Nanobody mutations at a helical face of Mini-ribonuclease 3

A lysine sits at the heart of this site on Mini-ribonuclease 3 from Eubacteriales. In the starting model, the CDR3 loop of a nanobody (VHH) lays hydrophobic side chains against it and hydrogen-bonds to it through the loop's backbone. All structures and binding outcomes here are computed predictions, and none comes from an assay.

Target sequence: MEIKDVDMKQPLVLAYIGDSVYEVYVRKYLVEKYNNIKVNELHKKATQFVKAKSQCIIVKNLENELTDKEMSIVKRARNQKSNTIPKNAQVIDYKYATAFEALIGYLYLSNDIERMEYLIQKSIKIIEQI

Starting nanobody: EVQLVESGGGLVQPGGSLRLSCAASGRTDNLFIMAWYRQAPGKGRELVAGINWADITNYADSVKGRFTISRDNAKNTLYLQMNSLRPEDTAVYYCAAGRRLLIFISNIRESDFSYWGQGTLVTVSS

Folding the sequences together gives this model.
């Protein structure tokens, strides 16, 4: 079943699903990369990919490869109003991380799996190269 | 669309070496898994070795320690270095590629590969 009007969904709804989808790919990558590793070490490694600072770095590095539609999703999500009391760097990281997650959620719900997986693979490479 | 073209097959004596190449052309950015398969006369096609985008590899037990799979992303080329060749390595060798990121290289099936080359014959005999 295809979900309609995905681009009209609220950015936080898109980020809601995108957060989980991205983490599945990160965990799959880590389980495949590391043989004989305990689960709490896998969790520590996964955090380096999914924490807000890392997702902020990812989305900033991806911006030049995004289509106009993808960039509109990122901008709308980044500019979402927040009831959270801001801290300087944490607020900026949170907004960009939400934008990254919304991008992934948008592609997932739109069933654009090929494009989504391309961007996810690049995202993992970006973090590995830091 | 992707095209895969194998080369490097031929006749070699037991104990010899060959290096197979597979040139990929077309939309190659999303070839997340690649593999070599082989098919001996009258037998089914079997996995020889696989590699993913992060260079994680898997080898059939029969070739471990003798064969090495590798890729050169700049040339969009997959390689199979075959050392210490045996008569039972005689087969048509096929290059295969797939686009699914969630496939574990240790648990690949033929259906995970959408693109296949035409094959290159390797004959190991005296």
């Amino acid at each position: 079943m295809e979900i309609k009007d995905v681009d009209m969904k609220q950015p936080l709804v898109l980020a809601y699903i995108g957060d989980s989808v991205y983490e599945v790919y990160v965990r799959k990558y880590l389980v495949e990369k590391y043989n004989n590793i305990k689960v709490n070490e896998l969790h520590k490694k996964a955090t380096q990919f999914v924490k807000a600072k890392s997702q902020c770095i990812i989305v900033k590095n991806l911006e030049n490869e995004l289509t106009d539609k993808e960039m509109s999703i990122v901008k709308r999500a980044r500019n979402q109003k927040s009831n959270t009391i801001p801290k300087n760097a944490q607020v900026i990281d949170y907004k960009y991380a939400t934008a990254f997650e919304a991008l992934i959620g948008y592609l997932y719900l739109s069933n654009d799996i090929e494009r989504m997986e391309y961007l996810i693979q690049k995202s993992i490479k970006i973090i590995e190269q830091i | 669309e992707v095209q895969l073209v194998e080369s490097g097959g031929g006749l070699v004596q037991p104990g010899g070496s060959l290096r197979l190449s597979c040139a990929a052309s077309g939309r190659t950015d999303n070839l997340f898994i690649m593999a070599w398969y082989r098919q001996a006369p009258g037998k089914g096609r079997e996995l020889v070795a696989g590699i993913n985008w992060a260079d994680i590899t898997n080898y059939a037990d029969s070739v471990k320690g003798r064969f090495t799979i590798s890729r050169d992303n700049a040339k969009n080329t997959l390689y199979l270095q075959m050392n210490s060749l045996r008569p039972e390595d005689t087969a048509v060798y096929y290059c295969a590629a797939g686009r699914r990121l969630l496939i574990f290289i240790s648990n690949i099936r033929e259906s995970d590969f959408s693109y296949w080359g035409q094959g290159t014959l390797v004959t190991v005999s005296s």

Numbering is sequential along each chain, with no antibody scheme applied. The lysine is target K28, which shares a helical stretch with Y25, Y29, E32 and K33, while a second stretch, from E114 to K125, completes the site. The nanobody's CDR1 meets that second stretch, and CDR2 and CDR3 reach both. Each mutation is made in the nanobody, on the best design so far, which I call the reference.

1. R100N gives a predicted gain over the starting design. This CDR3 position lies at the edge of the interface, where arginine and asparagine alike only graze target E117. The contacts do not explain the gain, though a long, flexible arginine with no salt bridge may have little to offer here. The mutant becomes the reference.

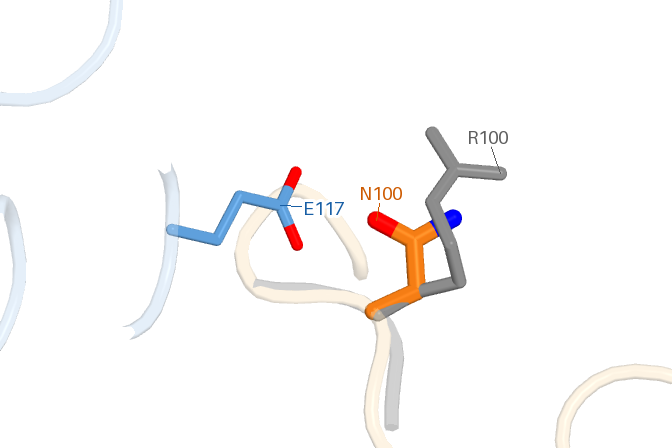
R100N beside target E117, with the old side chain in gray, the new one in orange and the target in blue. Each close-up shows one of several predicted models, with close polar atoms joined by dashes; the text goes by what most predictions agree on, which may be fewer bonds.

2. I103Q leaves the modelled interface about level with the reference. This CDR3 residue hydrogen-bonds to target K28 through its backbone, which glutamine can do as readily as isoleucine. Elsewhere, nanobody N30 gains a hydrogen bond to the backbone of target E114, and nanobody A54 and F104 meet target Y29 and V31, respectively. Nanobody L101 loses its backbone bond to target E117, so the changes may cancel. The reference keeps I103.

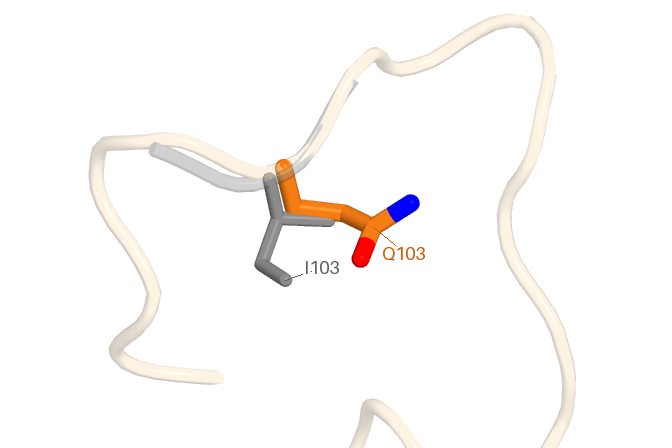
I103Q, with no target residue near enough to be drawn.

3. With F104N, the modelled interface deteriorates sharply. In the reference, this CDR3 phenylalanine rests against target K28 and E32, whose side chains offer nonpolar carbon beneath their charged tips. The mutant cannot be placed reliably on the target, so it has no contacts to compare. I infer that the small amide cannot reproduce the ring's fit, and F104 stays.

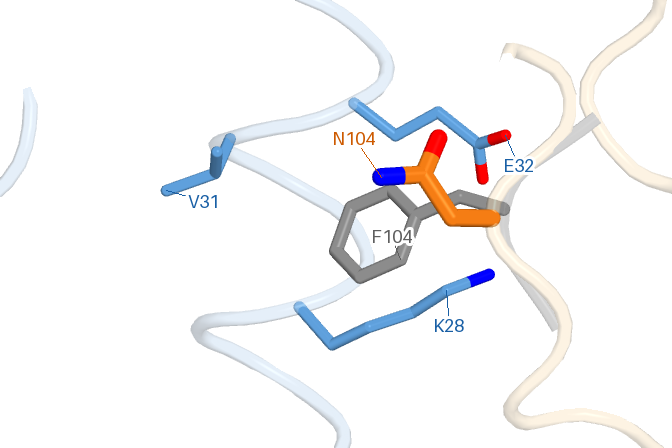
F104N overlaid on the reference pose, with target K28, V31 and E32.

4. F32H and I56T together bring a large predicted loss. Nanobody F32, in CDR1, lies against target E117 and Q121, while I56, in CDR2, covers target E32 and K33. Both replacements are more polar, and the mutant has no dependable binding geometry. The pairing hides which mutation is responsible, and neither is kept.

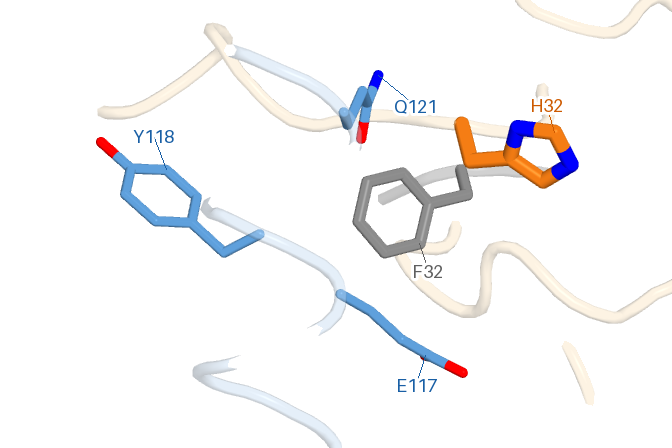
F32H with target E117, Y118 and Q121.

5. Combining F32N with I103W also produces a large predicted loss. The first puts a small amide where the nanobody's ring meets target E117 and Q121. The second adds a bulky indole where the CDR3 backbone bonds to target K28. Crowding of that loop is conceivable, but the complex is too uncertain to show it, and neither mutation is isolated. Both are dropped.

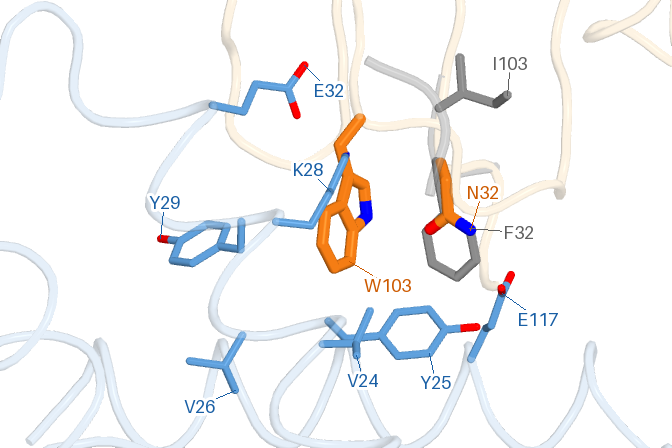
I103W and F32N on the reference pose, with target residues including Y25, K28, E32 and E117.

6. I56K makes the modelled interface deteriorate badly. The nanobody's isoleucine sits against target E32 and K33, and although a lysine could in principle pair with that glutamate, no convincing arrangement emerges. Losing a compact hydrophobic side chain, or bringing a positive charge near target K33, may be the cause. I56 is retained.

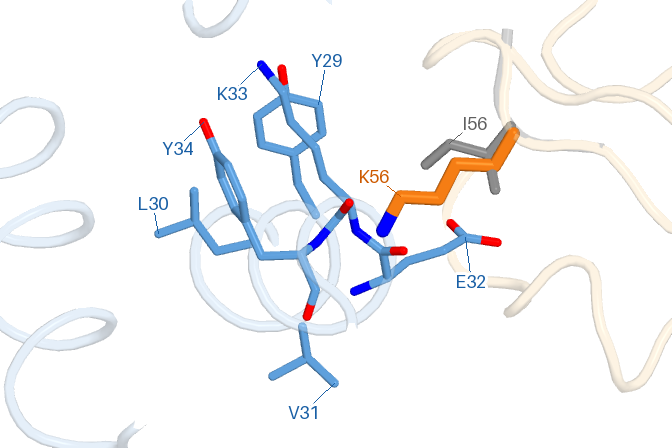
I56K superimposed on the reference pose, alongside target residues Y29 through Y34.

7. For F104R, the predicted loss is large. Arginine might seem a partner for target E32, but the nanobody's phenylalanine also contacts target K28, which would repel it. The mutant's position is unresolved, so I can only suggest that a flexible, charged chain is a poor substitute for a closely fitted ring. The reference is unchanged.

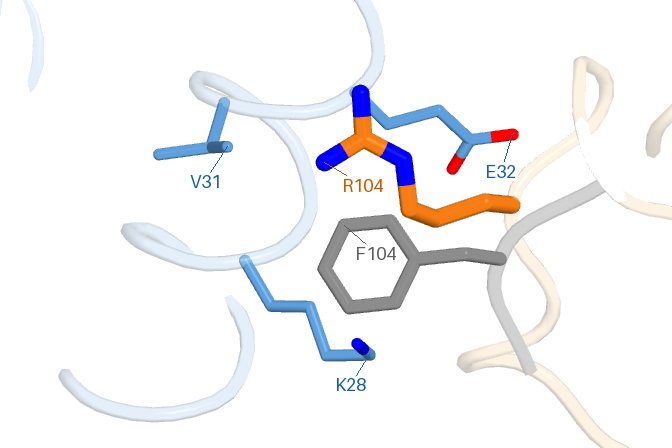
F104R next to target K28, V31 and E32.

8. L101D plus L102Y causes a steep deterioration of the modelled interface. Nanobody L101 spans both helical stretches, touching target Y25, E117, I120 and Q121 while its backbone bonds to K28 and E117. Its neighbor L102 leans on target Y25 and K28. Aspartate would put a negative charge into a partly hydrophobic patch beside a glutamate, and tyrosine needs more room than leucine. With no trustworthy complex, either could be responsible, and both leucines stay.

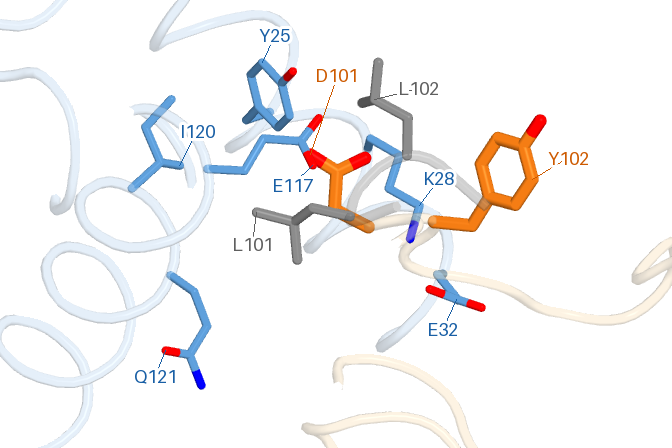
L101D and L102Y on the reference pose, with target Y25, K28, E32, E117, I120 and Q121.

9. L102V results in a large predicted loss. The nanobody's leucine reaches target Y25 and K28, whereas the valine mutant finds no well-defined placement. Valine is still hydrophobic, but it is shorter and branches closer to the backbone, which suggests that reach and shape matter here. It is not carried forward.

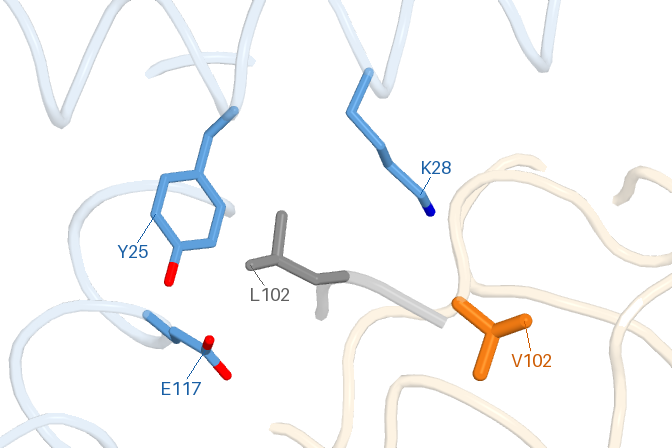
L102V overlaid on the reference pose, near target Y25, K28 and E117.

10. The modelled interface deteriorates severely with F104L. Leucine preserves the nonpolar character of the nanobody side chain facing target K28 and E32, yet the model no longer settles on a binding mode. Hydrophobicity alone appears insufficient, perhaps because leucine lacks the broad, flat face of a ring. The reference keeps its phenylalanine.

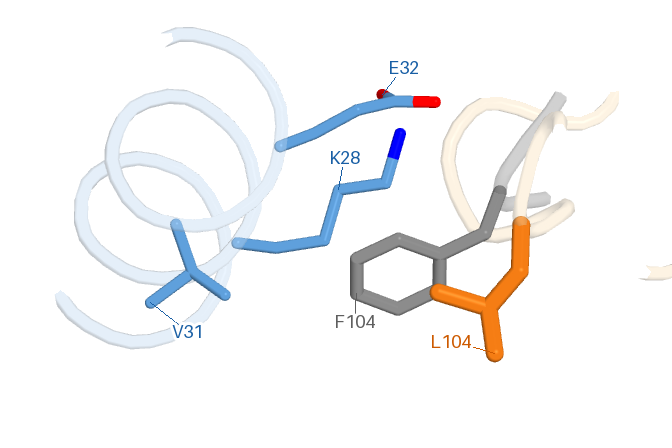
F104L placed on the reference pose, with target K28, V31 and E32.

11. N100Y paired with F104W gives a heavy predicted loss. Nanobody N100 only skims target E117, whereas F104 is seated against target K28 and E32. Both side chains grow, and their new contacts cannot be assigned with confidence. The earlier sensitivity of position 104 makes tryptophan a suspect, but the tyrosine may contribute too. Neither is adopted.

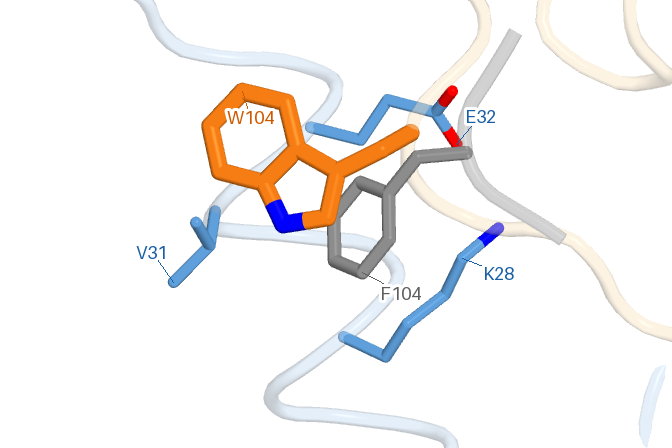
F104W superimposed on the reference pose, with target K28, V31 and E32.

12. L102Y alone leads to a large predicted loss. The leucine's contacts with target Y25 and K28 give way to an uncertain complex, possibly because a longer, rigid side chain does not fit the same space. This mutation could account for the outcome of mutant 8, which leaves the separate effect of L101D unknown. L102 remains.

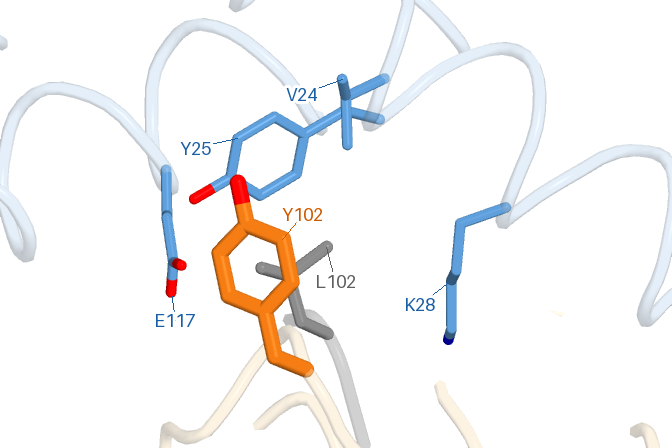
L102Y on the reference pose, with target V24, Y25, K28 and E117.

13. With F104Y, the modelled interface deteriorates greatly. Tyrosine adds just a hydroxyl to the nanobody ring that lies against target K28 and E32, yet no reliable placement survives. The hydroxyl may lack room, or be shielded from water without a bonding partner. Being aromatic is apparently not enough, and the reference stands.

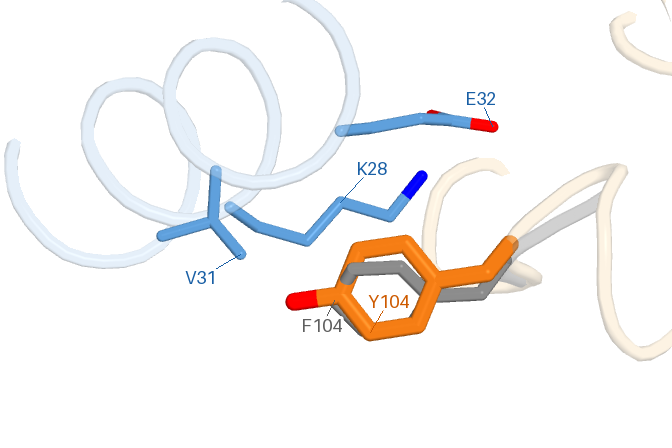
F104Y beside target K28, V31 and E32.

14. D29R brings a predicted loss. This CDR1 residue contacts target Y118 before and after the mutation, but arginine also puts its positive charge close to target R115, so repulsion is a plausible cause. Nanobody L101 loses its backbone bond to target E117, while nanobody N30 bonds to the backbone of target E114 and nanobody A54 meets target Y29. Those same shifts occur in mutant 2 without a net penalty, which points toward the charge. D29 stays.

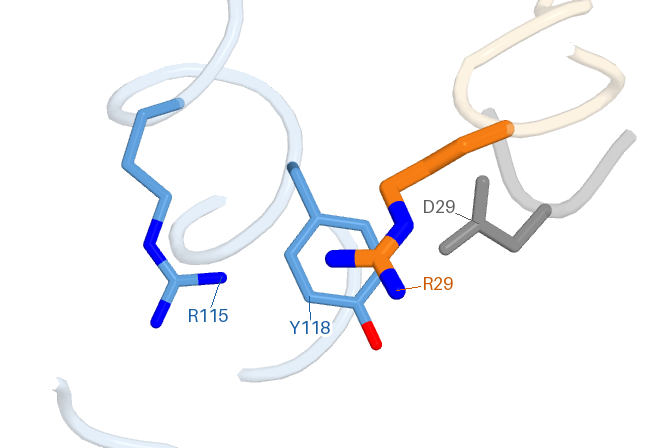
D29R with target R115 and Y118.

15. F104T carries a large predicted loss. Threonine is short, branched and polar, so it probably cannot cover target K28 and E32 as the nanobody's phenyl ring does. As with the other replacements at this position, the bound arrangement is too doubtful to read, and the mutation is discarded.

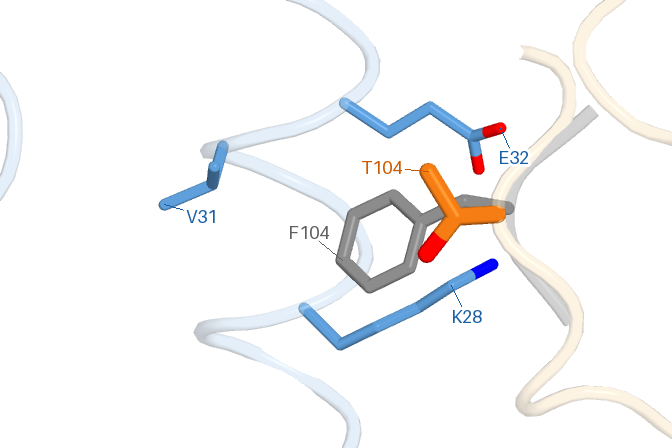
F104T overlaid on the reference pose, near target K28, V31 and E32.

16. L102K sharply degrades the modelled interface. It would put a positive charge where the nanobody's leucine nestles against target Y25 and K28, and no credible complex results. Repulsion from the target lysine may contribute, but uncharged valine and tyrosine also fare poorly, so loss of leucine's fit is the more general inference. The reference holds.

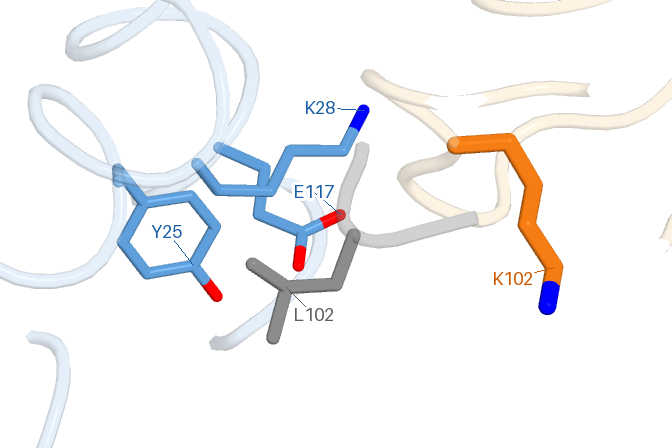
L102K placed on the reference pose, with target Y25, K28 and E117.

17. With A54S and I105V together, the modelled interface improves. In CDR2, serine makes only glancing contact with target Y29, as alanine does. In CDR3, valine retains the isoleucine's backbone hydrogen bond to target E32. One mutation adds a hydroxyl and the other trims a carbon, but the contacts reveal no reason for the gain, and neither can be credited alone. Both enter the new reference.

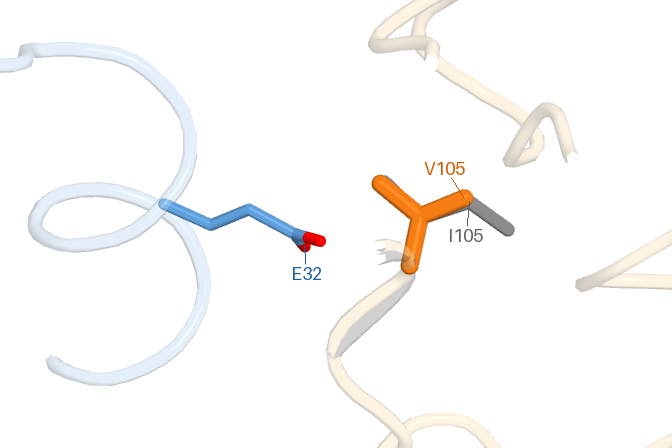
I105V beside target E32.

18. F32A yields a predicted gain. The nanobody's phenylalanine lies against target E117 and Q121, whereas alanine merely brushes Q121. Neighboring nanobody L31 now forms a backbone hydrogen bond to target Q121, and nanobody D29 stops resting on target Y118. Removing the ring may let CDR1 settle differently against the helix. It also means that lost bulk at position 32 is not enough to explain mutants 4 and 5. This mutant becomes the reference.

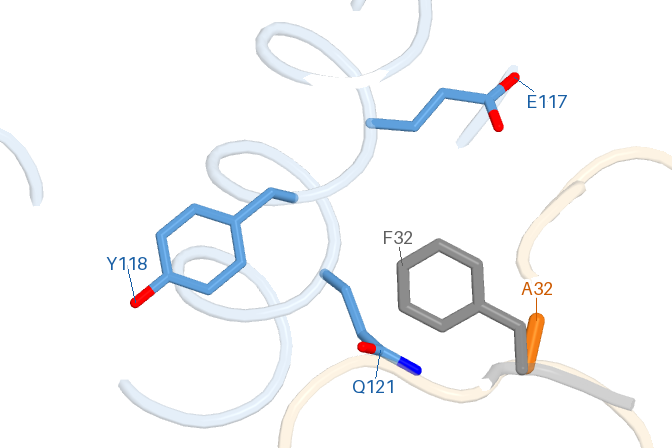
F32A with target E117, Y118 and Q121.

The best design overall is mutant 18, which carries F32A, A54S, R100N and I105V. It shows a large predicted gain over the start, with moderate confidence in its modelled interface.

Final nanobody: EVQLVESGGGLVQPGGSLRLSCAASGRTDNLAIMAWYRQAPGKGRELVAGINWSDITNYADSVKGRFTISRDNAKNTLYLQMNSLRPEDTAVYYCAAGRNLLIFVSNIRESDFSYWGQGTLVTVSS

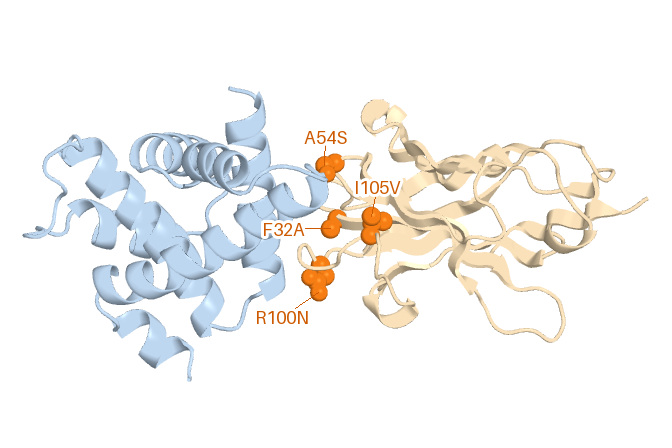
The whole final complex, with the target in pale blue, the nanobody in pale orange and side chains that differ from the start as orange spheres.

For this target, the predictions favor a precisely shaped hydrophobic CDR3 around target K28. The strongest evidence is for leucine at nanobody position 102 and phenylalanine at 104, where even conservative substitutions bring large predicted losses. Nanobody L101 bridges the two helical stretches, although its case rests on contacts because it is never mutated alone. Backbone hydrogen bonds tie nanobody positions 101, 103 and 105 to target K28, E117 and E32, and there is some side-chain freedom in this group, with glutamine tolerated at 103 and valine at 105.

Around that core, the favored design keeps a compact hydrophobic I56 against target E32 and K33. Nanobody W53 covers target Y29, Q121, I124 and K125, nanobody N52 hydrogen-bonds to target E32, and nanobody R99 forms a salt bridge with target E114, though none of these three is varied. In CDR1, the models prefer alanine to phenylalanine at 32. The backbones of nanobody D29 and L31 then bond to target K125 and Q121, respectively, and nanobody N30 rests on target Y118.

The predictions argue against adding positive charge at nanobody position 29, near target R115, or at 56, near target K33. Above all, they favor leaving the size, shape and nonpolar character of nanobody L102 and F104 intact.